The target is an ABM domain-containing protein with the sequence: MALKLIAEDFIQPDCIDSVLPLYQELVEKTRTEAGCIAYDLYHDHKQIGHFVFIEEWVDRSALERHVQSEHFQRLVPQIDQYQTQAGRFTHLHGFETLLPNKEDQ

The starting binder is a nanobody (VHH) of 119 residues: EVQLVESGGGVVQPGGSLRLSCAASGFTISNRWLYWYRQAAGIERELIASINPDDTTKYVDSVKGRFTISRDNSENTMYLQMNSLRAEDTGLYYCATFIFSDTIANTVWGQGTLVTVSS

The structures and effects on binding described here are computed predictions, plausible but not measured. Residues are numbered sequentially along each chain, not by an antibody scheme.

The site is a mostly helical surface of the target, from about Arg60 to Asp80, bordered by a strand bearing Phe89. In the starting design, the binder's CDR3 covers its hydrophobic part with Phe98, Phe100 and Ala105, and meets the charged residues at either end with Asp102 and Thr107. CDR1 sets Trp33 and Tyr35 against target Gln73. All changes are to the binder, and each variant is built on and compared with the current lead, initially the starting design.

The first variant has leucine in place of Pro53, asparagine in place of Asp102 and proline in place of Thr107, and is a poorer predicted binder. In the current lead, Pro53 in CDR2 grazes target Gln68, Asp102 forms a salt bridge with target Arg60, and Thr107 hydrogen-bonds to target Asp80 through both side chain and backbone. Asparagine lacks the charge and proline has no hydrogen-bond donor, so either could be responsible, but the variant cannot be placed reliably on the target.

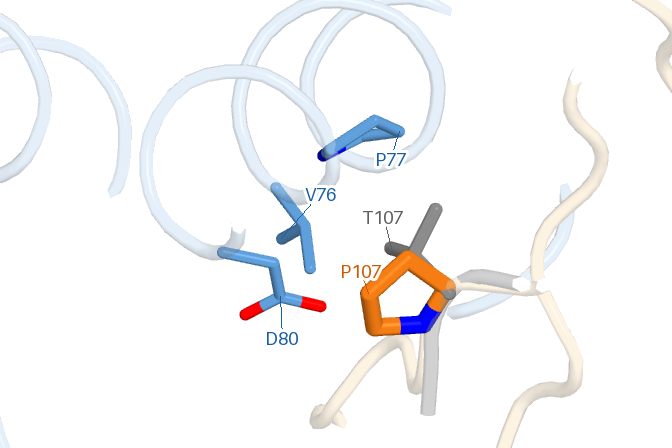
Proline in place of Thr107, overlaid on the earlier pose near target Val76, Pro77 and Asp80, with the old side chain gray, the new one orange and target residues blue. These views use one predicted model apiece and draw its polar contacts as dashes; the text counts only contacts that most of the models share.

Glycine in place of Pro53, with phenylalanine in place of Asp102, gives a poorer predicted binder. No dependable bound structure emerges. Phenylalanine cannot form the salt bridge with target Arg60 and glycine may loosen CDR2, though the two effects cannot be separated.

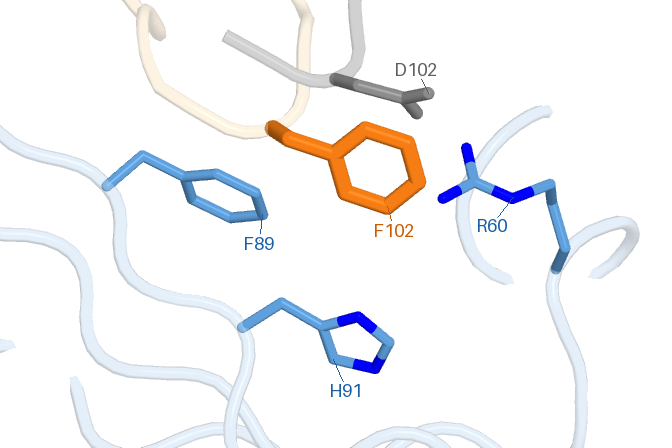
Phenylalanine in place of Asp102, with target Arg60, Phe89 and His91.

With glutamate in place of Asp102 and valine in place of Thr107, the nanobody is a much poorer predicted binder. Both changes look conservative, yet its position on the target becomes uncertain. Glutamate holds its charge farther out, perhaps out of register with target Arg60, while valine keeps threonine's shape but lacks the hydroxyl that bonds to target Asp80.

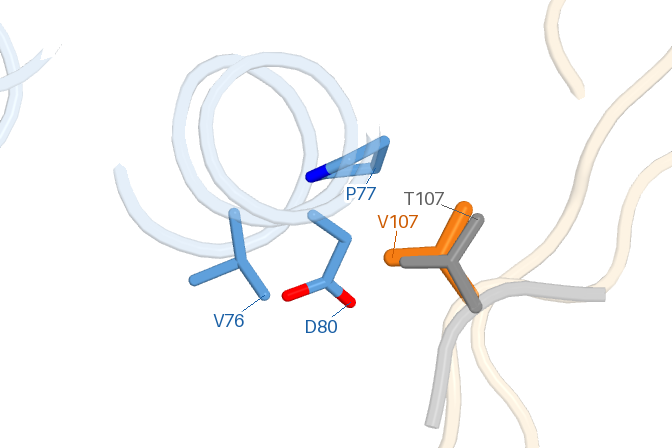
Valine in place of Thr107, superimposed on the earlier pose beside target Val76, Pro77 and Asp80.

Glutamate in place of Lys58, together with tyrosine in place of both Phe100 and Asn106, yields a comparable predicted binder, and the current lead stays. CDR2 loses the salt bridge from Lys58 to target Glu70. The hydrogen bond from Asn106 to the backbone of target Gly87 gives way to a glancing contact with target Asp80. Tyr100 lies against target Leu63, Val67 and Phe89 as phenylalanine does, which suggests that either ring serves here and that the lost polar contacts are dispensable.

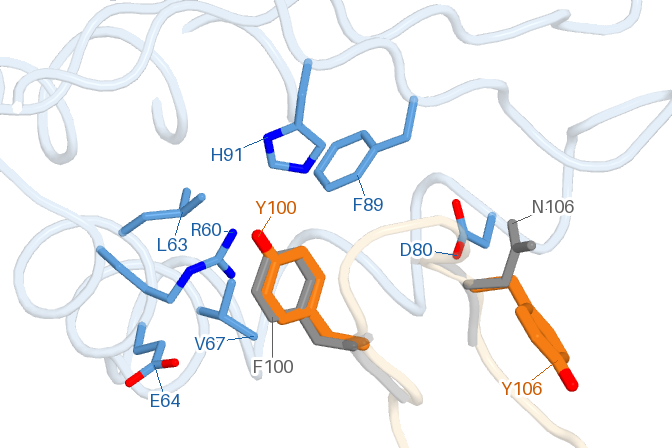
Tyrosine in place of Phe100 and Asn106, among target residues including Leu63, Val67, Asp80 and Phe89.

Threonine in place of Trp33 and alanine in place of Phe98 make a far poorer predicted binder. In the current lead, Trp33 spreads over target Gln68, Glu70 and Gln73, while Phe98 sits in a hydrophobic patch formed by target Val67, Phe72 and Val76. The small replacements probably leave both surfaces uncovered, and no convincing complex is predicted.

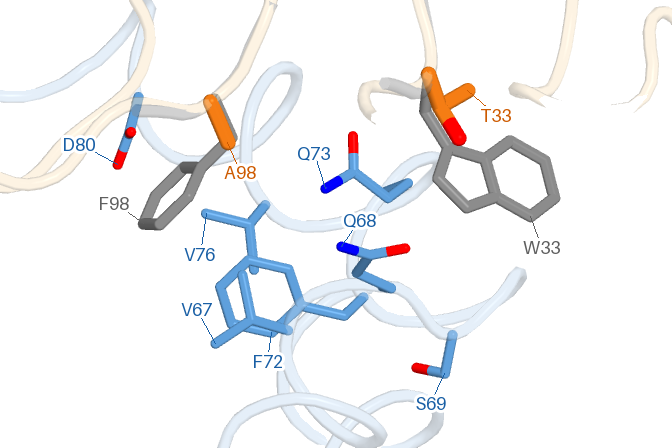
Threonine in place of Trp33 and alanine in place of Phe98, overlaid on the earlier pose near target Val67, Gln68, Phe72, Gln73 and Val76.

A variant with serine in place of Tyr35 and leucine in place of Thr107 is a much poorer predicted binder. Tyr35 rests against target Gln73 and hydrogen-bonds to it, across a distance that serine is probably too short to span. Leucine offers no polar partner to target Asp80. Without a trustworthy pose, the share of each change is unknown.

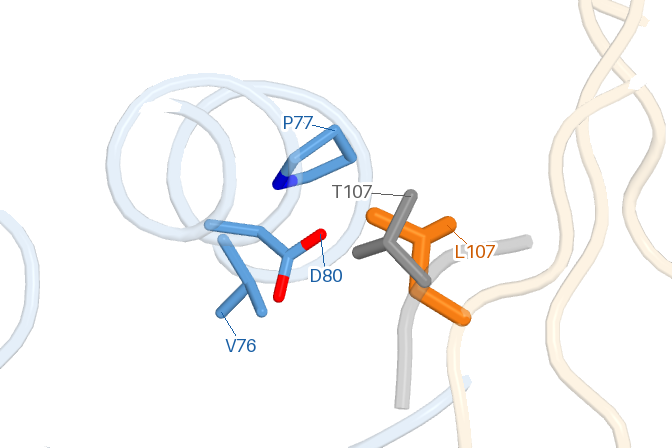
Leucine in place of Thr107, with target Val76, Pro77 and Asp80.

Aspartate in place of Phe98, on its own, produces a far poorer predicted binder. The ring that covers target Val67, Phe72 and Val76 is gone, and the nanobody has no well-defined placement. This isolates position 98 as important, presumably because a short carboxylate fills little of the patch and is costly to bury away from water.

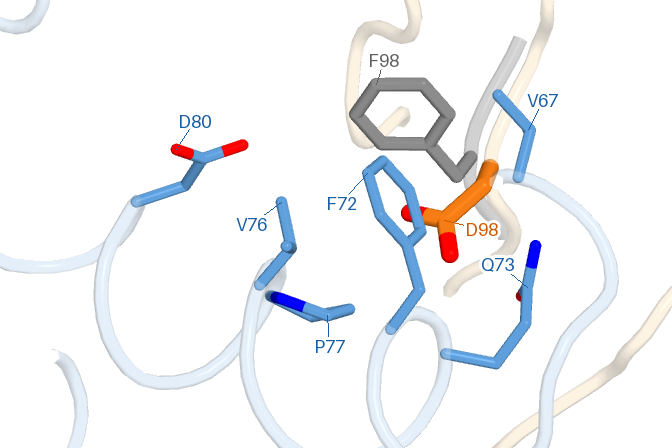
Aspartate in place of Phe98, set onto the earlier pose by target Val67, Phe72, Val76 and Asp80.

Leucine in place of Trp33, combined with phenylalanine in place of Thr107, results in a poorer predicted binder. Neither new side chain can supply the hydrogen bond of the old one, to the backbone of target Gln68 and to target Asp80 respectively. That is a plausible cause, although the bound arrangement is unresolved.

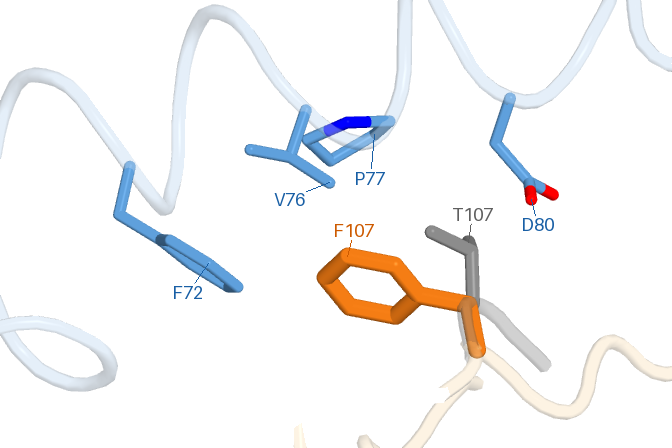
Phenylalanine in place of Thr107, with target Phe72, Val76, Pro77 and Asp80.

Serine in place of Pro53 leaves predicted binding about the same and is not carried forward. Either residue only brushes target Gln68, as fits a position at the rim of the interface.

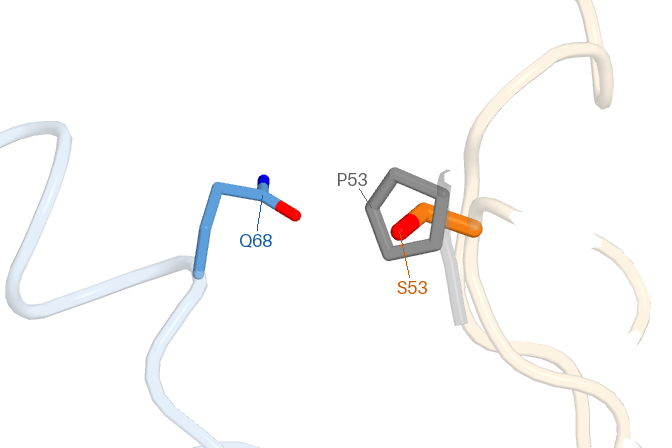
Serine in place of Pro53, beside target Gln68.

Phenylalanine in place of Tyr35 and leucine in place of Ile104 give a better predicted binder, which becomes the current lead. Phe35 still leans on target Gln73 but gives up the hydroxyl's hydrogen bonds, while binder Trp33 gains a hydrogen bond to target Gln68. Position 104 in CDR3 has no consistent target contact before or after. The hydroxyl therefore seems unnecessary, though the contacts do not show which change brings the gain.

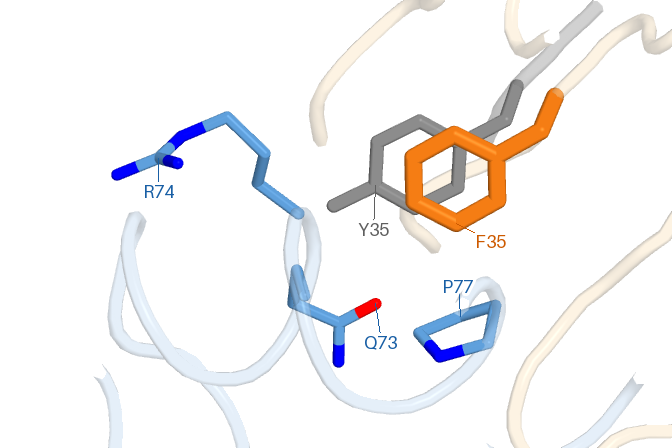
Phenylalanine in place of Tyr35, with target Gln73, Arg74 and Pro77.

With leucine in place of Phe100 and aspartate in place of Ser101, the variant is a poorer predicted binder. Phe100 in the current lead spans target Arg60, Leu63, Val67 and Phe89, whereas leucine reaches only Leu63 and Phe89. Asp101 loses serine's faint contact with target Arg60 and forms no salt bridge to it. Binder Tyr37 picks up contact with target Pro77, but apparently not enough to offset the thinner coverage by CDR3.

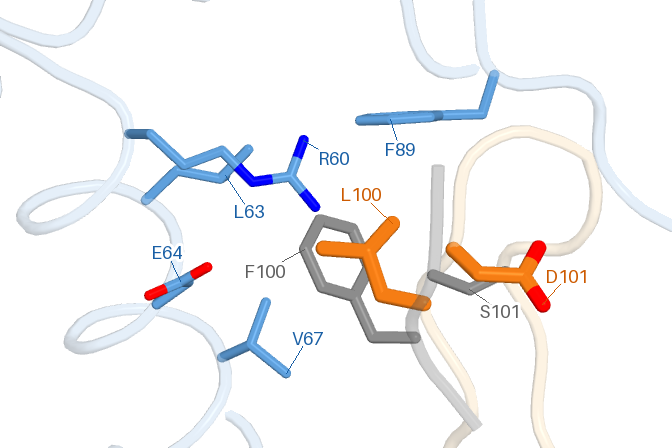
Leucine in place of Phe100 and aspartate in place of Ser101, near target Arg60, Leu63, Val67 and Phe89.

Threonine in place of Pro53 makes a better predicted binder and is kept in the current lead. Like proline, threonine only skims target Gln68, and binder Trp33 loses its recently gained hydrogen bond to that residue. The contacts do not explain the improvement.

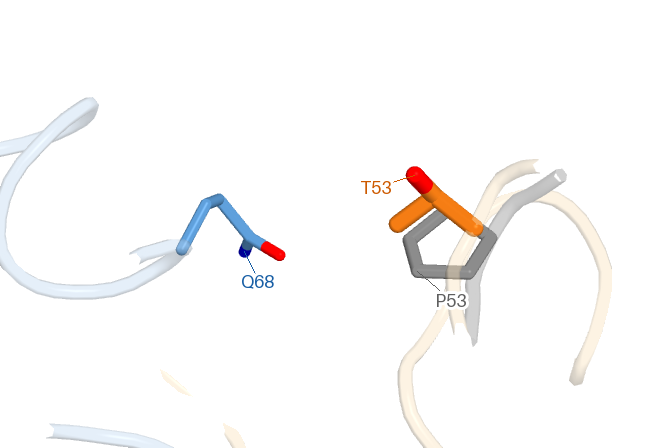
Threonine in place of Pro53, beside target Gln68.

Glycine in place of Phe98, tryptophan in place of Asp102 and histidine in place of Thr107 together give a much poorer predicted binder. They remove the ring on target Val67, Phe72 and Val76, the charge paired with target Arg60 and the hydroxyl bonded to target Asp80. No reliable pose remains. Losing the ring could be enough, but this variant does not isolate it.

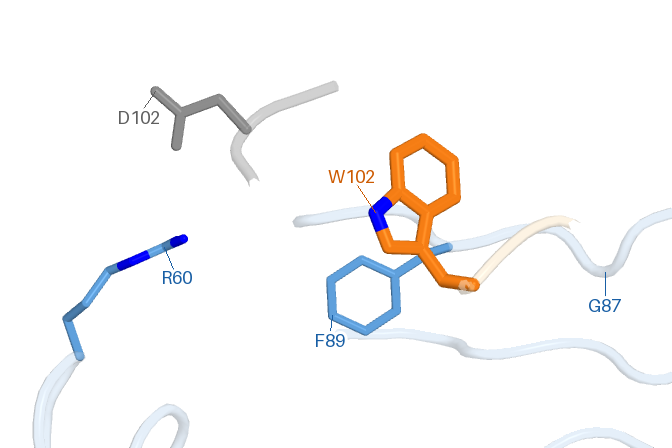
Tryptophan in place of Asp102, overlaid on the earlier pose with target Arg60, Gly87 and Phe89.

The variant carrying serine in place of Phe35 and methionine in place of Phe98 is a far poorer predicted binder. It loses one ring from target Gln73 and another from the hydrophobic patch, and its placement is uncertain. Methionine is nonpolar, but its flexible chain may be a poor substitute for a flat ring, and the small serine may contribute as well.

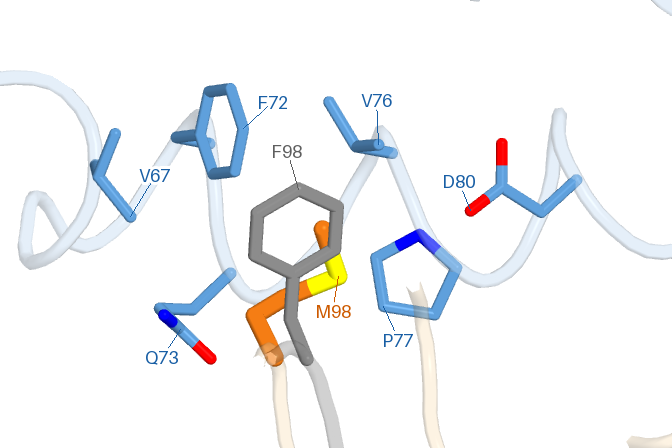
Methionine in place of Phe98, among target Val67, Phe72, Gln73 and Val76.

Lysine in place of Arg32, leucine in place of Ala105 and lysine in place of Thr107 produce a better predicted binder, and all three pass into the current lead. Where Ala105 touches only target Phe89, leucine also reaches target Val67 and Phe72. Lys107 replaces threonine's hydrogen bond to target Asp80 with a salt bridge. Position 32 in CDR1 has no stable contact in either form. Fuller hydrophobic packing and charge pairing are both likely contributors, though neither is tested alone.

The nanobody also shifts on the target. Its framework residue Leu47 now meets target Pro77 and Gln78, and its Tyr37 moves a hydrogen bond from the backbone of target Gln78 to that of Pro77. In CDR1, Phe35 leaves target Gln73 and lies on Pro77, while Trp33 loses its bond to the backbone of target Gln68.

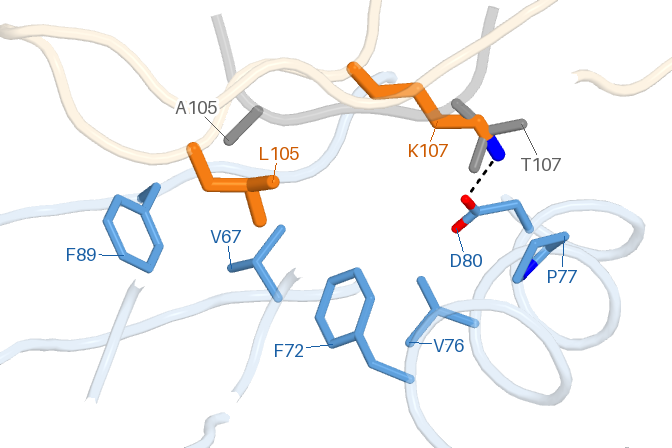
Lysine in place of Thr107 and leucine in place of Ala105, with target Val67, Phe72, Asp80 and Phe89.

Tyrosine in place of Phe35, asparagine in place of Phe100 and histidine in place of Lys107 make a much poorer predicted binder. The complex is too uncertain to read new contacts from. Small, polar asparagine is unlikely to cover target Arg60, Leu63, Glu64 and Val67 as Phe100 does, and histidine, being mostly neutral, is a doubtful salt-bridge partner for target Asp80. The effect of restoring the hydroxyl at position 35, now beside target Pro77, cannot be told apart from these.

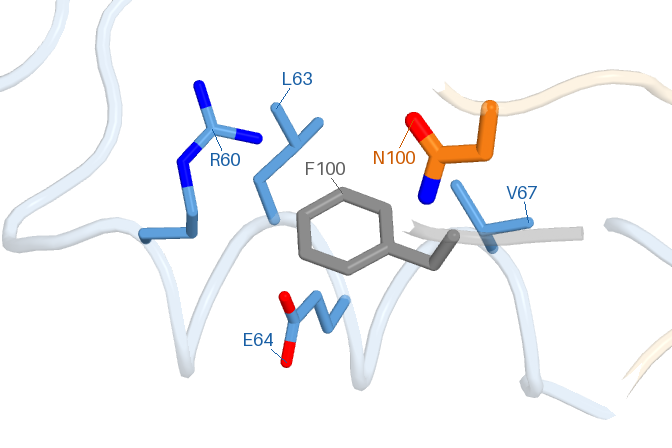
Asparagine in place of Phe100, with target Arg60, Leu63, Glu64 and Val67.

Tyrosine in place of Phe98, on its own, gives a better predicted binder, which becomes the current lead. The ring stays against target Phe72, Val76 and Pro77, the added hydroxyl hydrogen-bonds to target Asp80, and the residue's backbone bonds to target Gln73. Binder Lys107 no longer packs against Asp80 but keeps its salt bridge. Tyrosine appears to suit this spot because it preserves the aromatic packing while reaching the acid at the edge of the patch.

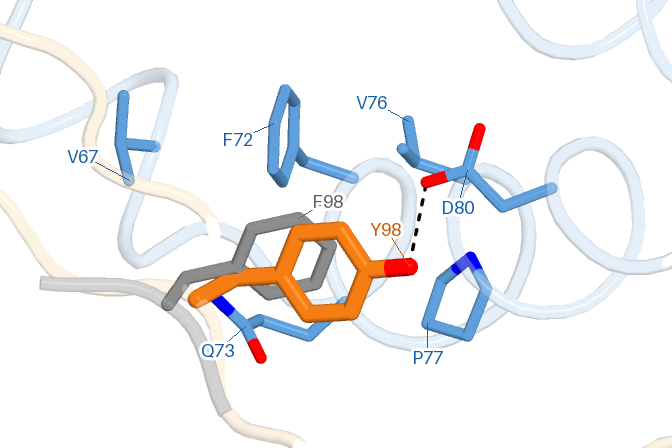
Tyrosine in place of Phe98, with target Phe72, Gln73, Val76, Pro77 and Asp80.

This variant is the best overall and a far better predicted binder than the starting design, from which it differs by Lys32, Phe35, Thr53, Tyr98, Leu104, Leu105 and Lys107. Its modelled interface is well defined, and its sequence is: EVQLVESGGGVVQPGGSLRLSCAASGFTISNKWLFWYRQAAGIERELIASINTDDTTKYVDSVKGRFTISRDNSENTMYLQMNSLRAEDTGLYYCATYIFSDTLLNKVWGQGTLVTVSS

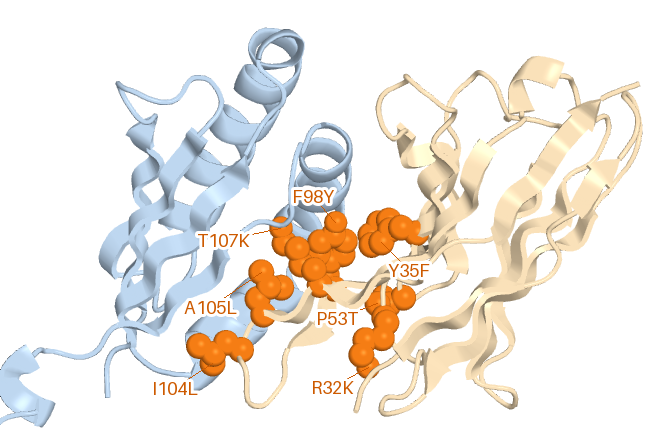
The whole final complex, with the target pale blue, the binder pale orange and the side chains that differ from the start as orange spheres.

Against this target, the predictions favor a CDR3 that covers the hydrophobic surface and pairs with the acid beside it. Binder position 98 does best with an aromatic ring on target Phe72, Val76 and Pro77, preferably tyrosine, which also bonds to target Asp80. Position 100 favors a ring over target Leu63 and Val67, with phenylalanine retained and tyrosine apparently tolerated. In the final model, binder Leu104 covers target Leu63, Phe89 and His91, binder Leu105 covers target Val67 and Phe72, and binder Lys107 pairs with target Asp80, although each of these arrives alongside other changes. Around this core, the binder's Trp33 lies on target Glu70, Gln73 and Arg74, and its Phe35, Tyr37 and Leu47 gather around target Pro77. Threonine is favored at binder position 53 for no evident structural reason.

The predictions argue most directly against an acid at binder position 98. On the weaker evidence of combined changes, they also disfavor non-aromatic residues at 33, 35, 98 and 100, and proline, histidine or hydrophobic residues at 107. Every variant that replaces binder Asp102 is a poorer predicted binder, so keeping it is the cautious choice, even though its salt bridge is absent from the final interface.